The target is a phage head closure protein from Liquorilactobacillus, or possibly one domain of it.

Target sequence: MATKYTPSQMAKTADFGSVKSVQNKFSKAYIPTFVKQFTLHYAPVKRTLTQTIMLAETTLADSKIIAVRHNPKLEESMKVQIGKDTYSIEDISIDETNEYITYDFVTISKVKKGGA

Starting minibinder, 81 residues: NKVEELKELIINLFSYLIDIYIDLIMNIIKIFKKYKDSSIKELMKELKKLMKQFMDEIKEFVKEIAESLEELEEAKKEESQ

Here is the predicted structure of the unmutated complex.
Amino acid sequence: MATKYTPSQMAKTADFGSVKSVQNKFSKAYIPTFVKQFTLHYAPVKRTLTQTIMLAETTLADSKIIAVRHNPKLEESMKVQIGKDTYSIEDISIDETNEYITYDFVTISKVKKGGA
Amino acid sequence: NKVEELKELIINLFSYLIDIYIDLIMNIIKIFKKYKDSSIKELMKELKKLMKQFMDEIKEFVKEIAESLEELEEAKKEESQ
């Protein structure tokens, strides 16, 4: 049975958690802060050209898909942080084509920064 | 920097290997729980299937780590030139 992703493809990590209002020590203001719950290794999943064209006219045009090994703690309400960027989860699709090595495909889109 | 990127890759490969090993242990426990009332033959069949899939993954890890170490050695030579 073939593995879908090589170890090198899965080497990067993504943090999963939530955004909470946390008081800044200096300003005393509450600011949105990413609070990590766990970290998973992930691989980027490429879309076909046809998939990319079909999404270009939707709100998911700038979204991407990552593959992680199946984790039952994943919920669509979570946020994902990769590097400095925070993403919202749009969809979680379980790939059970292998009996014991299963992946979750997580569609993520970047959280809009301030402004329009 | 190529050398630093390769070092980070190798660290992340070992980190992922540990996660895969934990997954193996959890799947072994799952098999014993699911098949506790089954015949020993059926239990061993599932354990063999799991071990084959795990060994196939380990072969890929050995290949990738060896390749990454060779790339790191070459990158170090280029830095010293």
């Amino acid at each position: 049975m073939a593995t879908k992703y090589t170890p090198s493809q899965m080497a990067k990590t993504a943090d999963f958690g939530s955004v909470k209002s946390v008081q800044n020590k200096f300003s005393k203001a509450y600011i949105p802060t990413f609070v990590k719950q766990f970290t998973l290794h992930y691989a980027p999943v490429k879309r076909t050209l046809t998939q990319t064209i079909m999404l270009a006219e939707t709100t998911l045009a700038d979204s991407k898909i990552i593959a992680v090994r199946h984790n039952p703690k994943l919920e669509e309400s979570m946020k994902v942080q990769i590097g400095k960027d925070t993403y919202s989860i749009e969809d979680i699709s379980i790939d059970e084509t292998n009996e014991y090595i299963t992946y979750d495909f997580v569609t993520i889109s970047k959280v809009k920064k301030g402004g329009a | 920097n190529k050398v630093e990127e390769l070092k980070e890759l190798i660290i992340n490969l070992f980190s992922y290997l540990i996660d895969i090993y934990i997954d193996l242990i959890m799947n072994i426990i799952k098999i014993f729980k699911k098949y506790k009332d089954s015949s020993i033959k059926e239990l061993m069949k599932e354990l063999k299937k799991l071990m084959k899939q795990f060994m196939d993954e380990i072969k890929e890890f050995v290949k990738e780590i060896a390749e990454s170490l060779e790339e790191l050695e070459e990158a170090k030579k280029e830095e010293s030139q």

The site takes in the target's N-terminal region around P7 and S8, its strand residues H41 and R69, and its loop carrying E99, Y100 and I101. Two binder helices lie against it. All structures and binding effects here are computed, and none has been measured. Each round mutates the parent, the best design so far, and residues belong to the binder unless marked as the target's.

## Round 1: D19E and S68A

Together, D19E and S68A are predicted to strengthen binding. On helix 1, D19 only grazes target H41, whereas the longer E19 rests against target L40 and H41 and hydrogen-bonds to the latter's backbone. Position 68, on helix 2, has no steady contact either way, so the added reach is the likelier explanation, though it is not isolated. Both mutations carry forward.

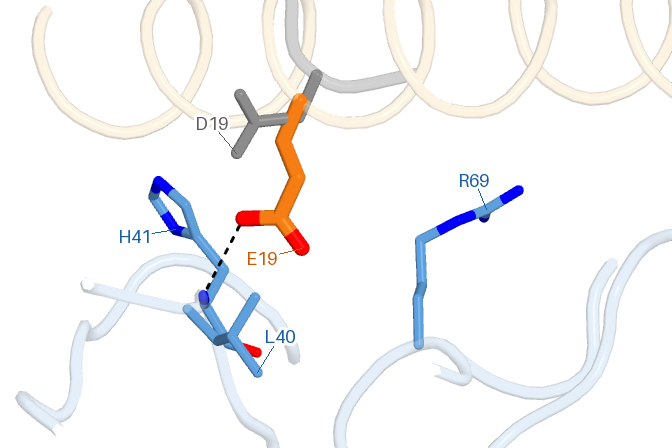
D19E, with the old side chain in gray, the new in orange, and target L40, H41 and R69 in blue. Each close-up shows one of several predicted models, with close polar atoms joined by dashes; the text goes by what most predictions agree on, which may be fewer bonds.

## Round 2: L50K and E60P

With L50K and E60P, predicted affinity is lower. Lysine gives up leucine's packing against target Y100, and N27 and I31 also lose hold of that residue. P60 still meets target P7, but proline may strain helix 2. Either mutation could be responsible, and neither is kept.

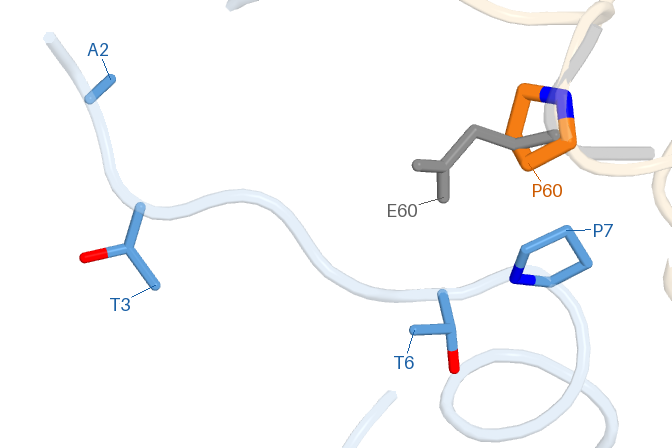
E60P beside target A2, T3, T6 and P7.

## Round 3: N27H and L47F

N27H and L47F leave predicted binding about the same. H27 preserves asparagine's hydrogen bond to the backbone of target Y100 and adds packing there, while position 47 makes no steady target contact. The parent stays.

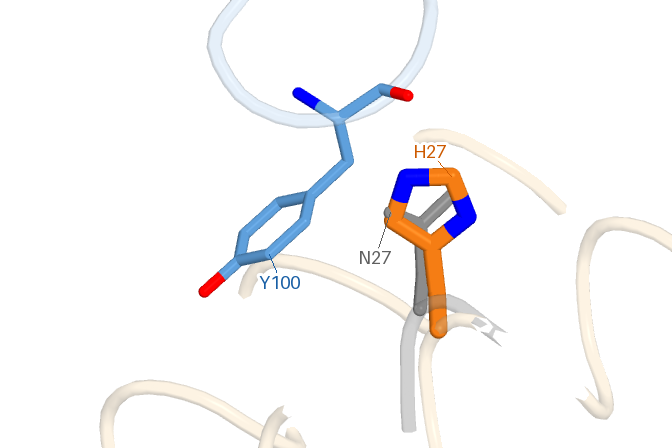
N27H next to target Y100.

## Round 4: D23T and Q53E

The pair D23T and Q53E makes little difference to predicted affinity. T23 replaces a salt bridge to target R69 with a hydrogen bond, and I20 slips off that arginine. E53 gains a hydrogen bond to the backbone of target I101 but brings negative charge near target E99. Gains and losses may cancel, and the pair is set aside.

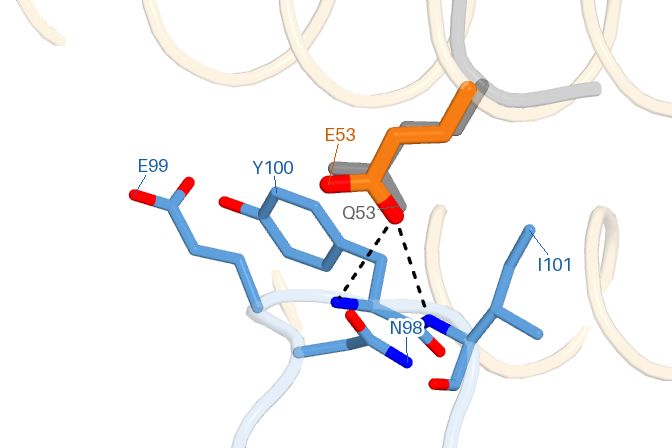
Q53E at the target loop from N98 to I101.

## Round 5: E46K

By the model, E46K is about as likely to bind as the parent. E46, on helix 2, hydrogen-bonds to target Y100 but sits near the like charge of target E99. Lysine exchanges that bond for a salt bridge to target E99, apparently an even trade, and is not adopted.

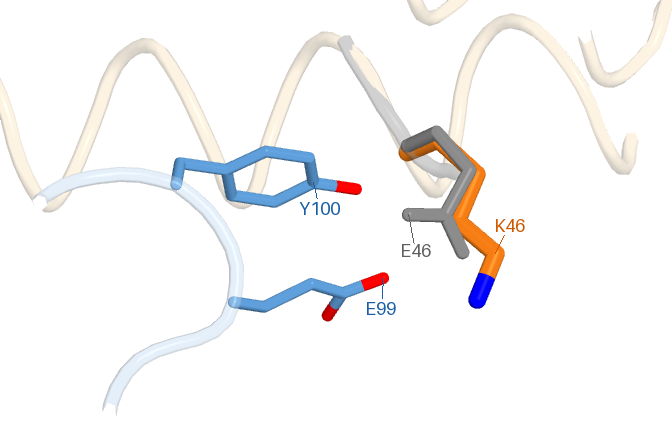
E46K with target E99 and Y100.

## Round 6: L13I and Y16H

L13I and Y16H make the design far less likely to bind, by the model. In the parent, both original residues press against target P7, and Y16 also spans target M10, H41 and R69. The mutant cannot be placed reliably, so its contacts are unknown. Shrinking such a central ring is a plausible cause, although β-branched isoleucine may also disturb helix 1. Both are dropped.

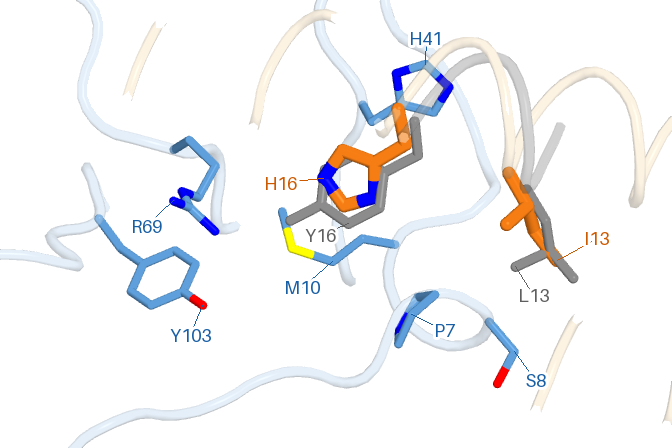
Y16H and L13I among target residues including P7, M10, H41 and R69.

## Round 7: Q53F

Q53F is predicted to weaken binding. Phenylalanine lies against target Y100 and I101 as glutamine does, but I31, E46 and E57 each lose a contact with that loop. The rigid ring may crowd its neighbours, and the parent keeps Q53.

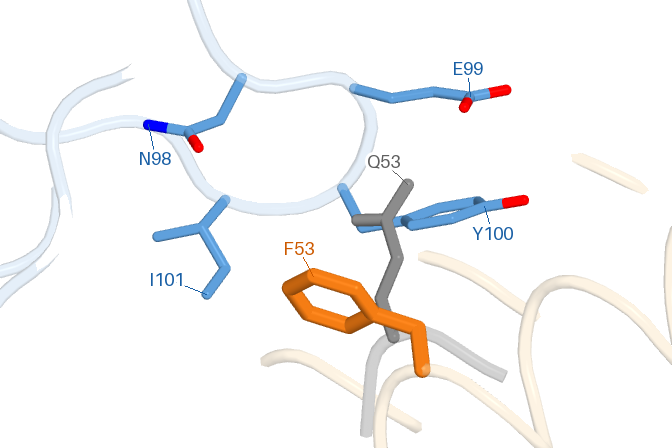
Q53F beside target N98, E99, Y100 and I101.

## Round 8: S15L and I31A

For S15L with I31A, predicted affinity is much lower. Leucine cannot make serine's hydrogen bond to target H41, and the backbone hydrogen bond from Y16 to that histidine goes too, although N12 and E19 form new ones. Alanine at 31 falls short of target Y100. Two patches change at once, so the cost of this discarded pair cannot be apportioned.

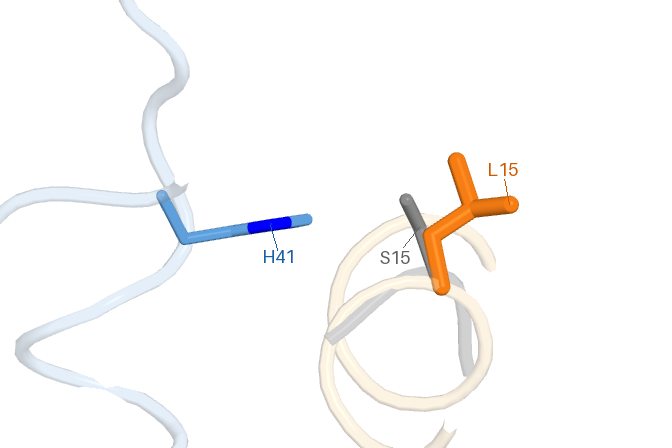
S15L next to target H41.

## Round 9: L9K and E19D

L9K and E19D lower predicted affinity. Position 9 only brushes the target with either side chain, while D19 surrenders the packing on target L40 and H41 and the hydrogen bond to the backbone there. Since A68 is still present, this supports the idea that length at 19 matters, though K9 may contribute. E19 and L9 remain.

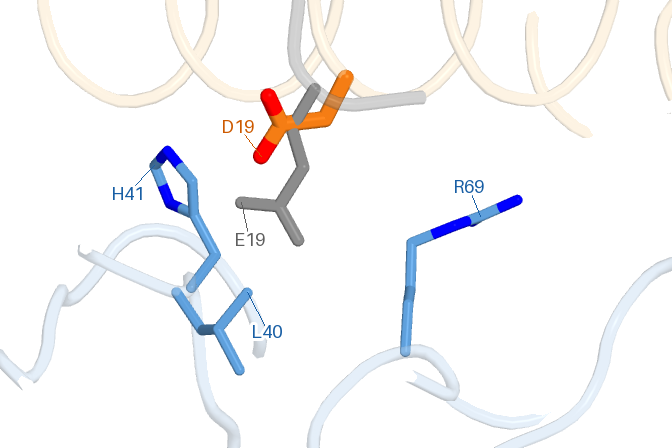
E19D with target L40, H41 and R69.

## Round 10: E46R and Q53T

With E46R and Q53T, modelled binding is essentially unchanged. R46 makes the same trade as lysine, gaining a salt bridge to target E99 and losing the hydrogen bond to target Y100. The shorter T53 still touches target I101 but no longer the tyrosine. The pair seems tolerated but is not retained.

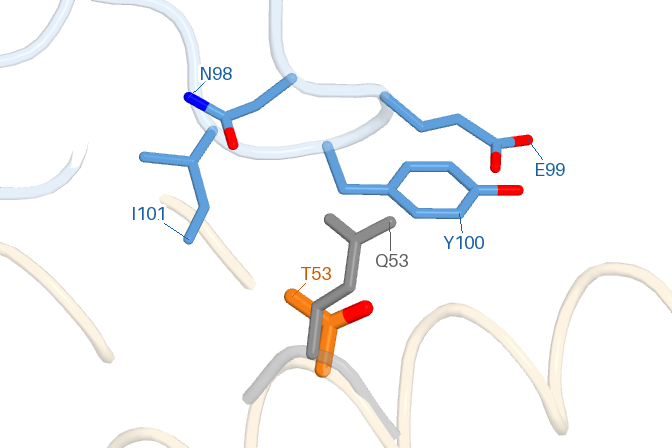
Q53T at the target loop from N98 to I101.

## Round 11: D56K and E64M

D56K and E64M are predicted to weaken binding sharply. E64, on helix 2, hydrogen-bonds to both the backbone and side chain of target S8, where methionine offers only packing. K56 reaches the backbone of target M1, a contact D56 lacks. Losing the polar grip on target S8 is the more obvious suspect, but neither mutation is tested alone. Both are rejected.

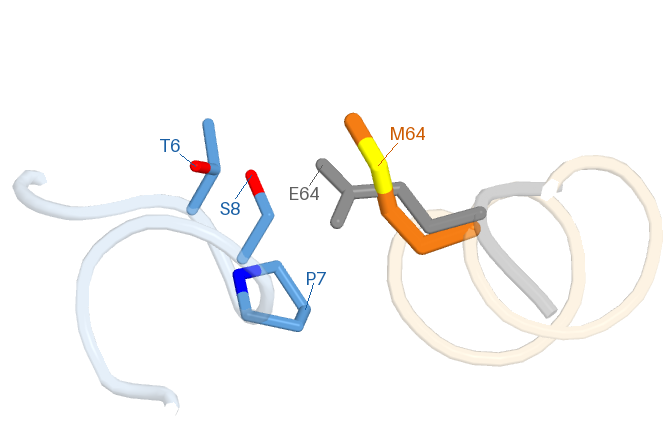
E64M beside target T6, P7 and S8.

## Round 12: Y21L and D56E

Y21L and D56E have no clear effect on predicted affinity. Neither position holds a steady target contact before or after, and E57 loses its packing against target I101 at no evident cost. The parent is unchanged.

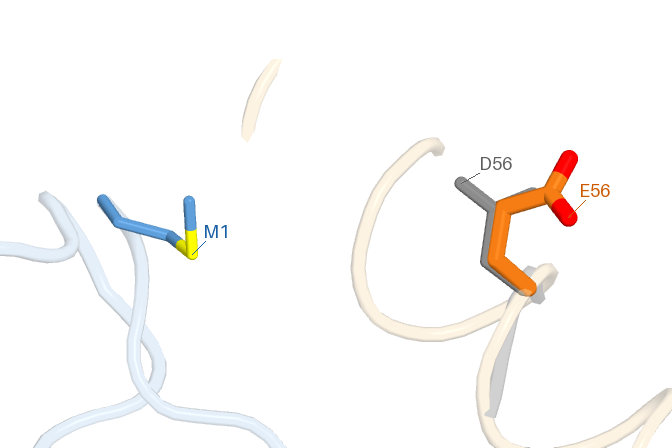
D56E shown with target M1.

## Round 13: L9I and S15A

With L9I and S15A, the model finds binding far less likely. Position 9 loses only glancing contacts, but A15 forfeits the hydrogen bond to target H41, and Y16 again loses its backbone bond there. Small alanine and bulky leucine both appear in large losses, which suggests that the missing hydroxyl matters more than size. The pair is dropped.

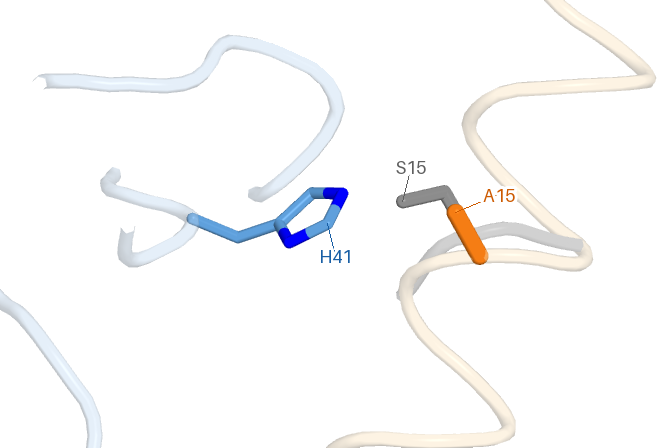
S15A next to target H41.

## Round 14: I31M and E46R

I31M with E46R leaves predicted affinity level. Methionine makes looser contact with target Y100 than isoleucine does, and R46 again pairs with target E99. Reversing the charge at 46 still shows no net benefit, so the parent stands.

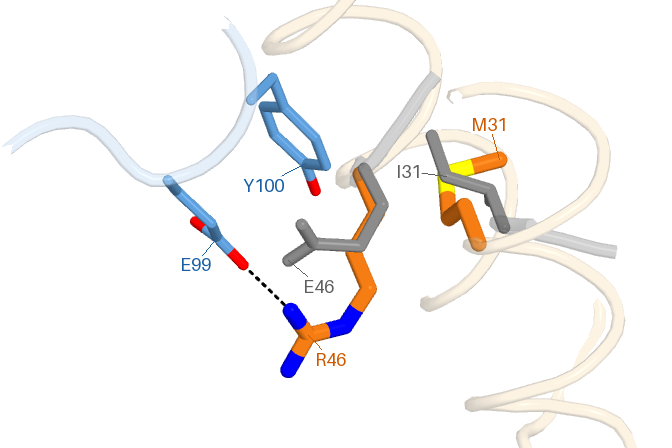
E46R and I31M with target E99 and Y100.

## Round 15: I20E

I20E gives a much lower predicted affinity. Isoleucine on helix 1 rests against target R69; glutamate forms a salt bridge with it, while E57 loses both its own bridge to that arginine and its contact with target I101. The new acid probably competes for a partner already shared by D23 and E57, and may be costly to bury. I20 stays.

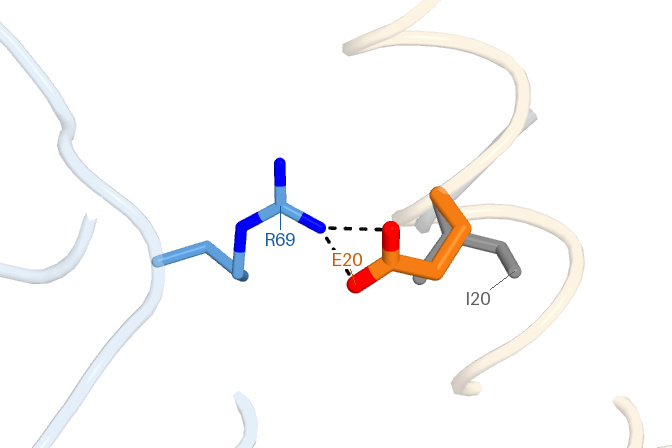
I20E beside target R69.

## Round 16: E19R

E19R makes binding less likely, by the model. Arginine abandons glutamate's contacts with target L40 and H41 and hydrogen-bonds to the backbone of target H70 instead. Length alone appears insufficient: glutamate, which is kept, seems to have the reach and chemistry to engage the target strand.

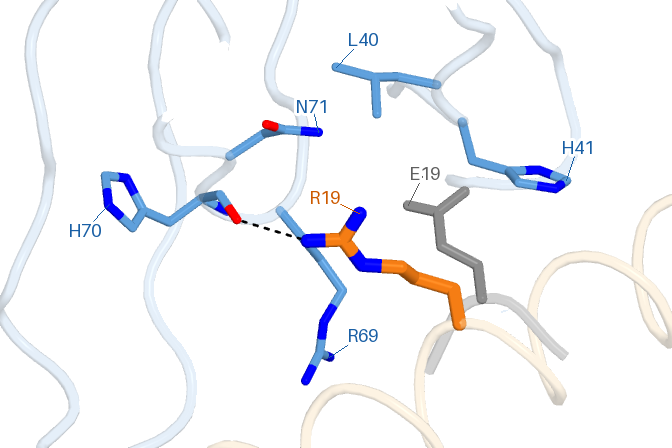
E19R among target L40, H41, R69, H70 and N71.

## Round 17: E64D

E64D is predicted to strengthen binding. Aspartate preserves the hydrogen bonds to target S8 and the packing against target P7. Elsewhere, D23 settles onto target R69 as I20 leaves it, and F61 leaves target P7. These contacts do not clearly explain the gain, though a shorter side chain may give up less flexibility to make the same bonds. D64 carries forward.

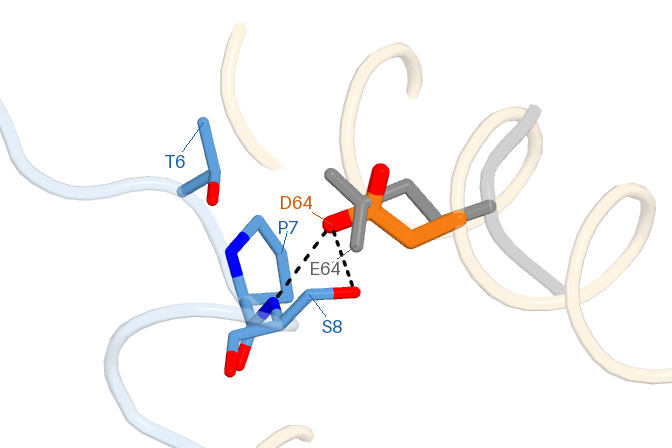
E64D with target T6, P7 and S8.

## Round 18: N12G and L50N

With N12G and L50N, predicted affinity is higher. Glycine only skims target A11, where asparagine packs, and nearby L9 now lies against target S8. N50 maintains leucine's contact with target Y100. Removing a side chain may let helix 1 sit closer, but the contacts do not show which mutation helps. Both join the parent.

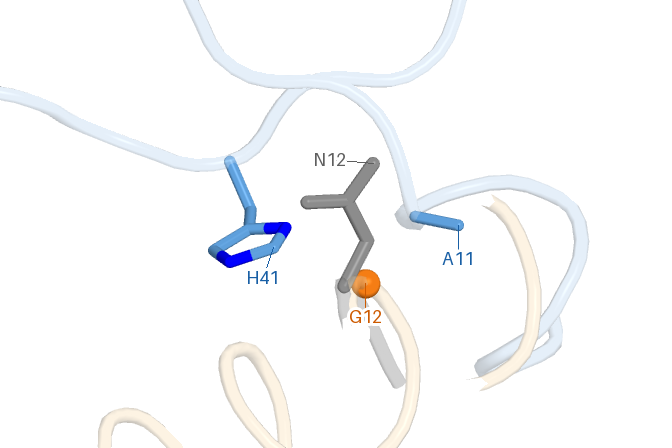
N12G beside target A11 and H41.

## Round 19: S15Y and N27M

S15Y and N27M are predicted to weaken binding greatly. Tyrosine loses the hydrogen bond to target H41, presumably because its hydroxyl sits too far out. M27 packs against target Y100 and I101 but loses asparagine's bond to the loop backbone. Contacts there also reshuffle, with K30 and K34 taking over from K49. Either mutation could be costly, and neither is kept.

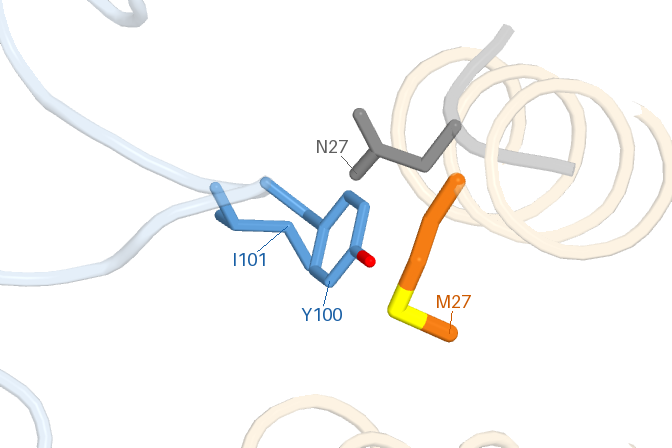
N27M with target Y100 and I101.

## The resulting design

The best design comes from round 18 and carries N12G, D19E, L50N, E64D and S68A. Its predicted affinity is far higher than that of the starting design, and its interface is modelled with confidence.

Final sequence: NKVEELKELIIGLFSYLIEIYIDLIMNIIKIFKKYKDSSIKELMKELKKNMKQFMDEIKEFVKDIAEALEELEEAKKEESQ

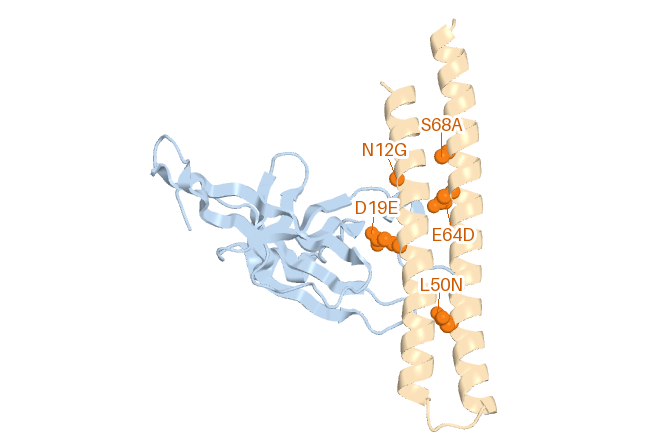
The final complex, with the target in pale blue, the binder in pale orange and side chains that differ from the start as orange spheres.

## What the target wants

On helix 1, the predictions favor a cluster around target H41: a small hydroxyl at 15, a large aromatic at 16 and glutamate at 19. The case for S15 and Y16 rests on paired mutations, though every replacement of S15 accompanies a large loss. On helix 2, they favor a short acid at 64 to hydrogen-bond with target S8. Target R69 is best served by the acids D23 and E57, with position 20 left hydrophobic.

The target loop around Y100, held by N27, I31, E46, K49, N50 and Q53, is more forgiving. It tolerates several polar substitutions, but an added salt bridge from position 46 brings no predicted gain. The predictions argue against phenylalanine at 53, an acid at 20 and arginine at 19, and, less certainly, against aspartate at 19, methionine at 64, and lysine at 50 combined with proline at 60.